Side-chain replacements in an antibody Fv directed at an Aeromonas DUF3630 protein

A tryptophan on a helix was the most distinctive residue of the site considered here, on a DUF3630 family protein from Aeromonas. The surrounding helices, strands and loops mixed acidic side chains with leucines, a phenylalanine and an arginine. All structures and binding effects described below were computed, and none was measured.

Target sequence, possibly a single domain: MDEASGTLLLAHHNLDWDNFPALAAGLLDEWELELLLQDSGADRHSWQLGFEGTRIWLHFEHYSGCWLSADDEEGRATLRWLSQRYKD

Starting heavy and light chains: VH: EVQLVESGGGLVQPGGSLRLSCAASGFSISDRAIHWVRQAPGKGLEWVGWIFLIVGGTDYADSVKGRFTISADTSKNTAYLQMNSLRAEDTAVYYCARDARSAAYWGQGTLVTVSS VL: DIQMTQSPSSLSASVGDRVTITCRASQDITVMLAWYQQKPGKAPKLLIYSASNLGSGVPSRFSGSGSGTDFTLTISSLQPEDFATYYCQQKESTPWTFGQGTKVEIK

Predicted complex (target, then binder):
Amino acid sequence: MDEASGTLLLAHHNLDWDNFPALAAGLLDEWELELLLQDSGADRHSWQLGFEGTRIWLHFEHYSGCWLSADDEEGRATLRWLSQRYKD
Amino acid sequence: EVQLVESGGGLVQPGGSLRLSCAASGFSISDRAIHWVRQAPGKGLEWVGWIFLIVGGTDYADSVKGRFTISADTSKNTAYLQMNSLRAEDTAVYYCARDARSAAYWGQGTLVTVSS
Amino acid sequence: DIQMTQSPSSLSASVGDRVTITCRASQDITVMLAWYQQKPGKAPKLLIYSASNLGSGVPSRFSGSGSGTDFTLTISSLQPEDFATYYCQQKESTPWTFGQGTKVEIK
């Protein structure tokens, strides 16, 4: 996790615009995340997720890949916790 | 088989203290928020407060702030509600609860009666 | 704090009726709203999460709609086990707040 920017990069083999929704749905189920907002463009997805009252964003962009971000300190605390679990 | 079990309720005099326990099983309280919600006899639901270790904090309803303290013992997987300076209006069934997106887990409640 | 106003406070209905309960938030809560059912002596049971999603194991006759400030719980065909008190709850911010409740009674 990049503490300065509040972002967490996600590496996923073969991720693309078409398969992102299915893979993201699996992540939401695994981490019990609520889908609050879903926005998609031609080559991007941006999903706002809820976790225990905190809010984070799940992003996909074709060239940039997939990442999580947060706009406030409670969301960043959630990302720090997720980064520990995601790293193994 | 997520379960929450409250205990510690009883009769207490105004100004007294009481500690409630919320024993959790099937998940770790270090990973999820635990909420306390109360319901006075014949009344609606009132949020009391929560502990969420991931964000490093607790928060309380204004009606109990300064008198109630929520804590956790992760080694026992148990949350606590310490109630001090109890008043008659604190009489209620106290629930602990965990939200799991498409499901919610509540204990069966423990009754606290504050009376002379 | 966000106030939740629930309407009606009570209603009488017959088995098979369509029942609608509304909930209004004092400020925008997006879709951060849950609906609960509570029977006497029991803890509340989740029916709807995120305003419109059916809770796990909840019958499909229950549905929720709305976003922002105005929300609705609908029971399409009331069953005998649905006579209970229903609460909405906002989860946008702490303190979490509940509606006053709607008691659904047998007519």

Positions were numbered sequentially along each chain. Each variant was compared with the parent sequence, meaning the best design up to that point. The starting Fv could not be placed reliably on the target.

Variant 1. Following replacement of W with R at light position 96, predicted binding was enhanced. The new CDR-L3 arginine hydrogen-bonded to the backbone of target E52, and its charge plausibly suited this acidic loop. With no dependable starting complex, the tryptophan's contacts were unknown. The replacement was carried forward.

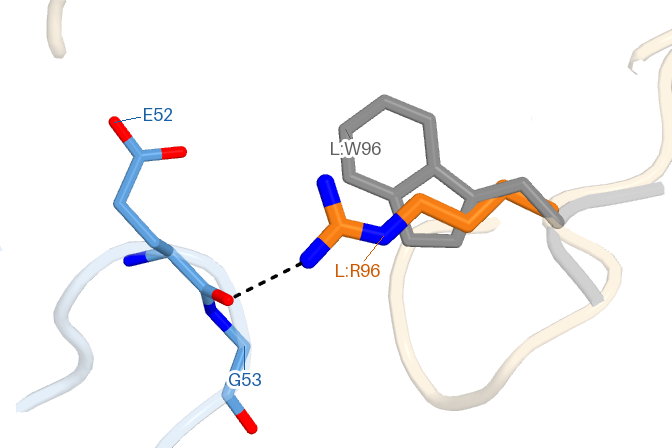
W to R at light position 96 near target E52 and G53, with the old side chain gray, the new one orange and target residues blue. In every panel, a dashed line is a polar contact in that particular model; only those that persist from model to model count as bonds in the text.

Variant 2. Given D to H at heavy position 99 and A to H at heavy position 100, the variant was expected to surpass the parent sequence in binding. In CDR-H3, D99 had held a negative charge close to target E52, which H99 merely grazed. H100 packed against target E32, where alanine had scarcely reached. Reduced repulsion and fuller packing may have outweighed the loss of a salt bridge from heavy R98 to target E32. Both replacements were kept.

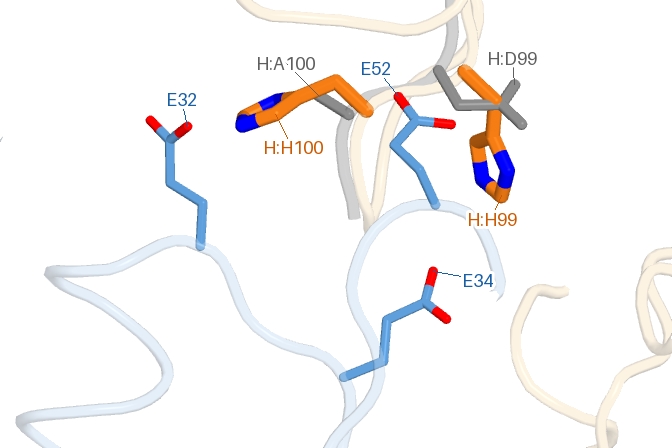
D to H at heavy position 99 and A to H at heavy position 100, with target E32, E34 and E52.

Variant 3. V to K at light position 31 left modelled binding about where it was. The CDR-L1 valine had packed against target L36, whereas lysine made only marginal contact, suggesting that this packing contributed little. Valine was retained.

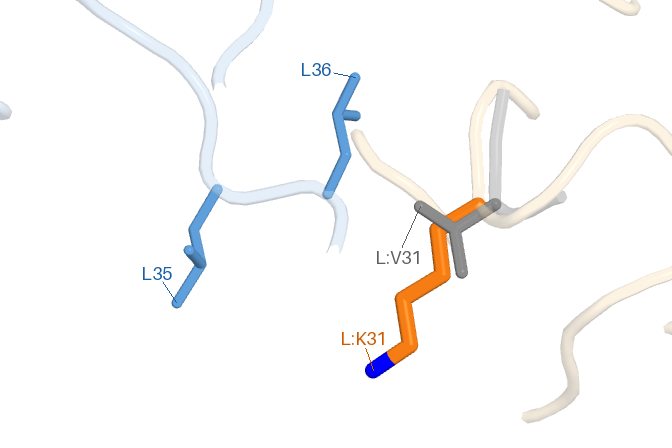
V to K at light position 31, beside target L35 and L36.

Variant 4. The variant with D to R at heavy position 31 and H to A at heavy position 100 was predicted to bind far less tightly than the parent sequence. No reliable complex emerged. D31 in CDR-H1 had rested against target W81, and H100 against target E32. Charge reversal, lost packing or both could have been responsible, and neither replacement was kept.

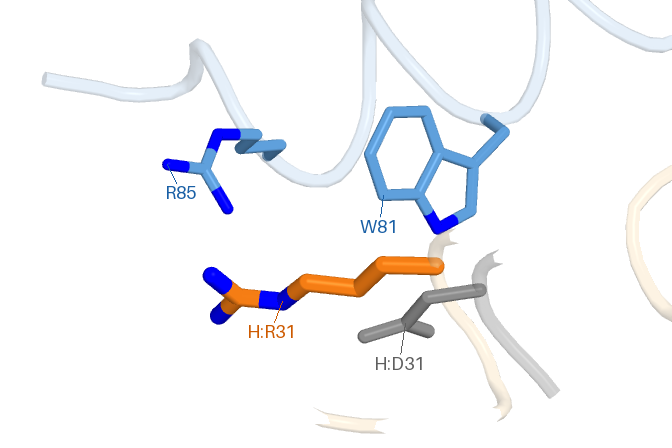
D to R at heavy position 31, near target W81 and R85.

Variant 5. Following D to E at heavy position 31 and F to T at heavy position 52, predicted binding was greatly reduced, and the Fv's placement became uncertain. F52 in CDR-H2 had packed against target F51 and E52, a surface that the small threonine probably could not cover. Glutamate preserved the charge beside target W81, but its extra length may also have mattered. The pair was discarded.

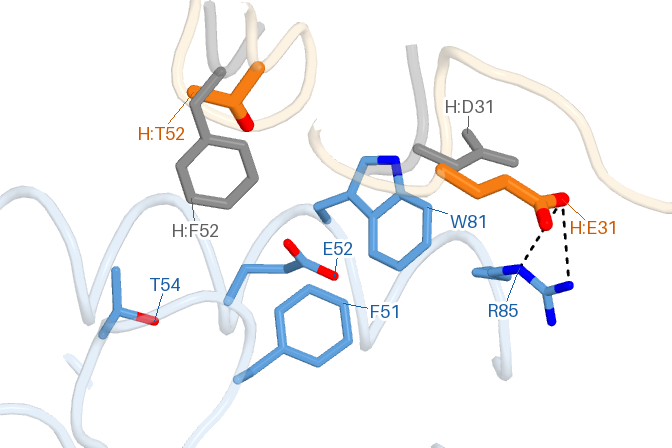
D to E at heavy position 31 and F to T at heavy position 52, with target F51, E52 and W81.

Variant 6. Given M to E at light position 32 and S to T at light position 50, binding was expected to exceed that of the parent sequence. Methionine had packed against target L36 and G53. Glutamate kept the L36 contact and formed a salt bridge with target R55, although light T30 lost its hydrogen bond to that arginine. In CDR-L2, threonine gave up the serine's hydrogen bond to target E34 and only brushed the strand. Heavy R32 also gained a salt bridge with target E52. The new charge pairs offered a likely explanation, and both replacements were adopted.

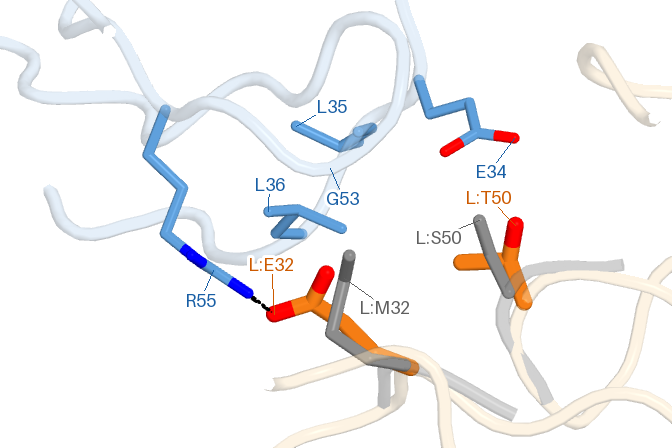
M to E at light position 32 and S to T at light position 50, with target E34, L36 and R55.

Variant 7. R to Y at heavy position 101, together with Y to N at light position 49, shifted computed binding unfavorably. R101 had formed a salt bridge with target D29, hydrogen-bonded to the backbone of target L28 and L33, and lain along target E32 to E34. Tyrosine kept some packing and hydrogen-bonded to D29, but lacked the charge and backbone bonds. A new hydrogen bond from the framework residue N49 to target E34 apparently did not compensate. The parent sequence stood.

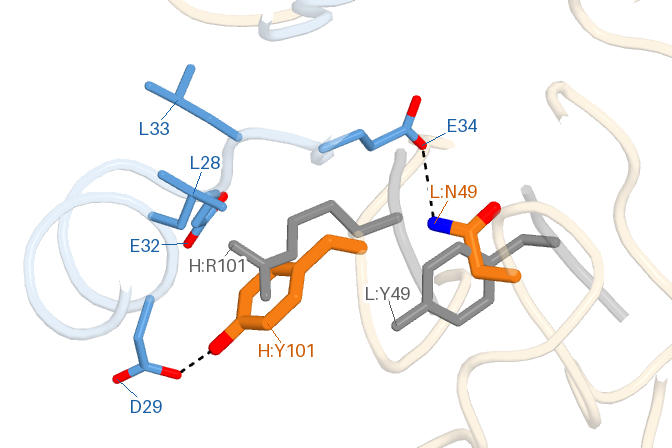
R to Y at heavy position 101 and Y to N at light position 49, with target L28, D29 and E32 to E34.

Variant 8. The variant bearing R to V at heavy position 32 and I to F at heavy position 54 was predicted to bind much more weakly than the parent sequence. It had no well-defined binding mode. Valine could not reproduce the arginine's salt bridges to target E32 and E52, and phenylalanine may have been too bulky where isoleucine had met target W81. Both were rejected.

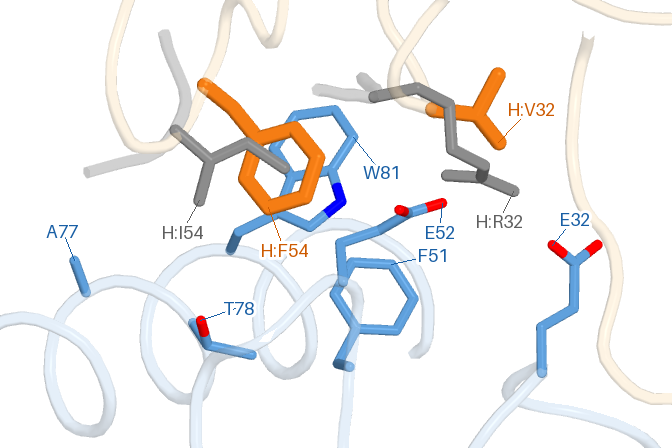
R to V at heavy position 32 and I to F at heavy position 54, with target E32, E52 and W81.

Variant 9. Following A to G at heavy position 33 and E to Q at light position 92, modelled binding was enhanced. Glycine relinquished most of the alanine's contact with target E52, while glutamine preserved a backbone hydrogen bond to target R55. Elsewhere, heavy I54 gained packing on target F51 and light R96 regained its bond to the target E52 backbone, but heavy R32 lost its salt bridge to that glutamate. A small repositioning may have helped, though neither replacement could be credited alone. Both were kept.

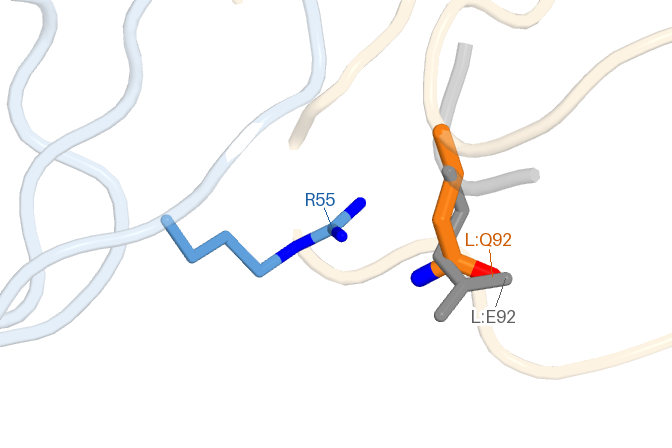
E to Q at light position 92, beside target R55.

Variant 10. Given D to N at heavy position 31 and E to W at light position 32, the variant was expected to fall far short of the parent sequence in binding. No credible arrangement was found. Tryptophan removed the charge that had paired with target R55 and may have crowded target L36, while asparagine neutralized the residue beside target W81. The pair was dropped.

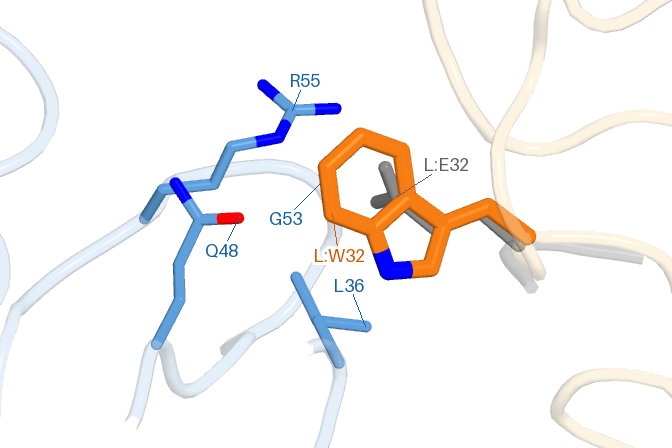
E to W at light position 32, laid onto the earlier design's pose, with target L36, G53 and R55.

Variant 11. R to T at heavy position 32, combined with F to G at heavy position 52, shifted predicted binding sharply downward. The complex could no longer be modelled with confidence. The likely costs were the arginine's salt bridge to target E32 and the aromatic packing against target F51 and E52, in unknown proportion. Neither replacement was retained.

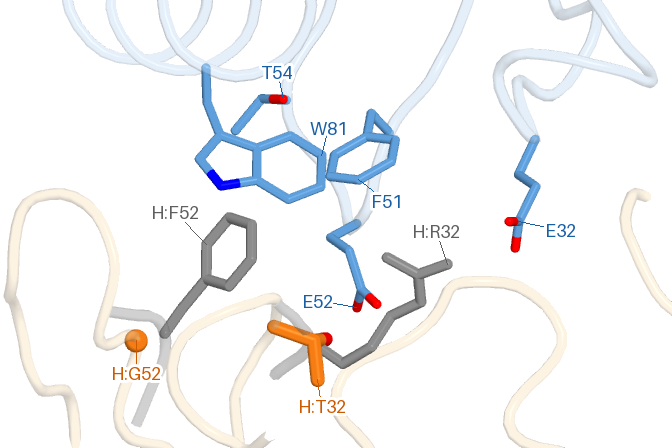
R to T at heavy position 32 and F to G at heavy position 52, laid onto the earlier design's pose, with target E32, F51 and E52.

Variant 12. The variant with H to A at heavy position 100 was predicted to bind less tightly than the parent sequence. Histidine had by then come to pack against target F51 and E52, hydrogen-bonding to E52 and to the backbone of target E32. Alanine only skimmed E32, and heavy R101 lost its backbone bond to target E34. Although heavy D31 gained polar contacts with target W81 and R85, this single replacement supported a role for the histidine, which stayed.

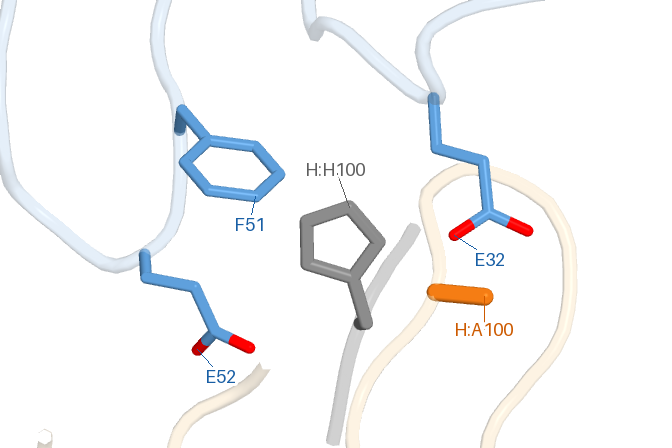
H to A at heavy position 100, with target E32, F51 and E52.

Variant 13. Following V to N at heavy position 55 and Q to M at light position 92, computed binding was greatly reduced. Valine had packed against target E74, whereas asparagine lay against target A77. Methionine kept the backbone hydrogen bond to target R55. These modest changes did not explain so large a loss, and the pair was rejected.

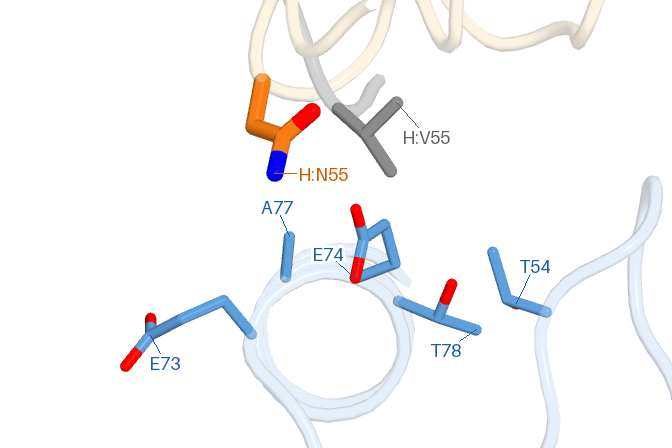
V to N at heavy position 55, near target E74, A77 and T78.

Variant 14. Given K to Q at light position 91, the variant was expected to bind better than the parent sequence. Both CDR-L3 residues made only glancing contact with target G53, but heavy G33 gained a backbone hydrogen bond to target E52. The benefit was therefore probably indirect. Glutamine was carried forward.

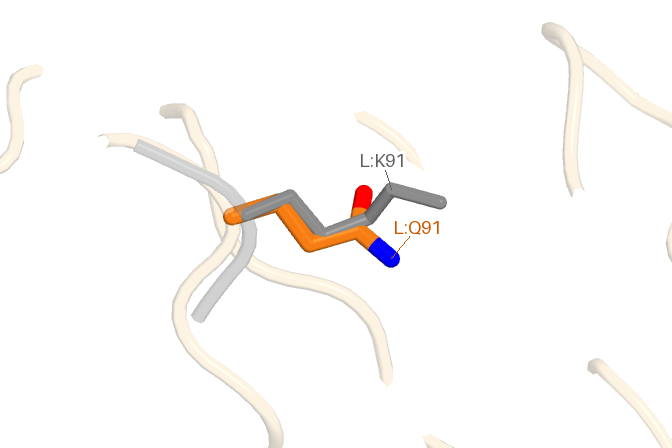
K to Q at light position 91, with no target residue close enough to be drawn.

Variant 15. H to N at heavy position 100 shifted modelled binding unfavorably. Asparagine hydrogen-bonded to target E32 but lost the histidine's contacts with target F51 and E52, and heavy R101 loosened its hold on target L33 and E34. Taken with the alanine result, this suggested that the ring's size mattered as well as its polarity. Histidine was retained.

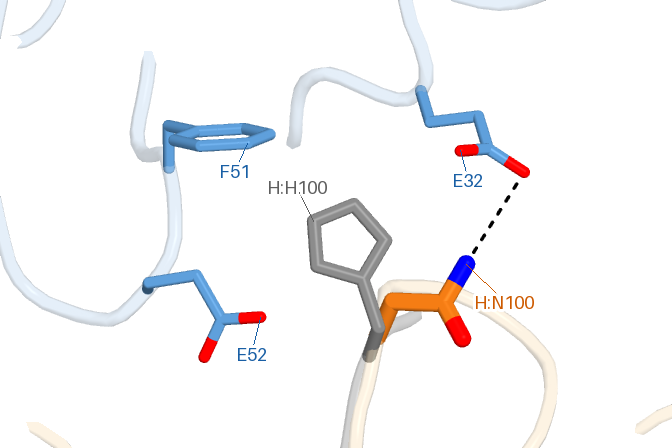
H to N at heavy position 100, with target E32, F51 and E52.

Variant 16. The variant with R to Y at heavy position 101 and T to P at light position 50 was predicted to bind far less tightly than the parent sequence. Tyrosine merely packed against target E34, without the arginine's salt bridge or hydrogen bonds, and neighboring heavy H100 lost most of its contacts. Proline packed against target L36, which threonine had only brushed, but may have strained CDR-L2. Both were discarded.

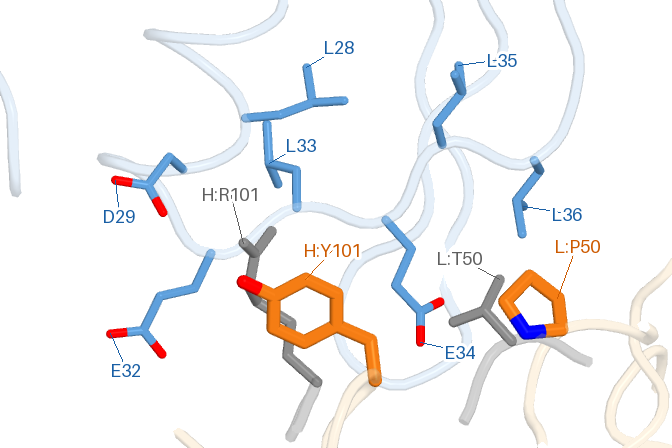
R to Y at heavy position 101 and T to P at light position 50, with target D29, E34 and L36.

Variant 14 was the best design overall, with a confidently modelled interface and far better predicted binding than the start. It carried heavy G33, H99 and H100, and light E32, T50, Q91, Q92 and R96.

Final sequences: VH: EVQLVESGGGLVQPGGSLRLSCAASGFSISDRGIHWVRQAPGKGLEWVGWIFLIVGGTDYADSVKGRFTISADTSKNTAYLQMNSLRAEDTAVYYCARHHRSAAYWGQGTLVTVSS VL: DIQMTQSPSSLSASVGDRVTITCRASQDITVELAWYQQKPGKAPKLLIYTASNLGSGVPSRFSGSGSGTDFTLTISSLQPEDFATYYCQQQQSTPRTFGQGTKVEIK

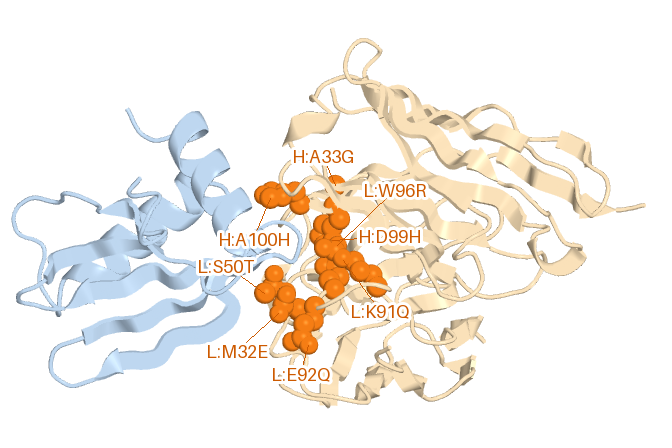
The whole final complex, with the target pale blue, the binder pale orange and side chains that differ from the start as orange spheres.

The predictions favored basic and hydrogen-bonding side chains around the target's acidic residues: heavy R101 at target D29 and the nearby backbone, heavy R32 at target E32, heavy H100 bridging target E32 and E52, and light R96 at the target E52 backbone. Target R55 was matched by an acid at light position 32 and the backbone of light Q92. The favored designs covered target F51, W81 and A77 with nonpolar heavy F52, I54 and V55, and kept heavy D31 beside W81.

The clearest change to avoid was a smaller residue at heavy position 100. On the less certain evidence of paired replacements, the predictions also disfavored an acid at heavy position 99, removal of the arginines at heavy positions 32 and 101, loss of the ring at heavy position 52, and replacement of heavy D31 or light E32.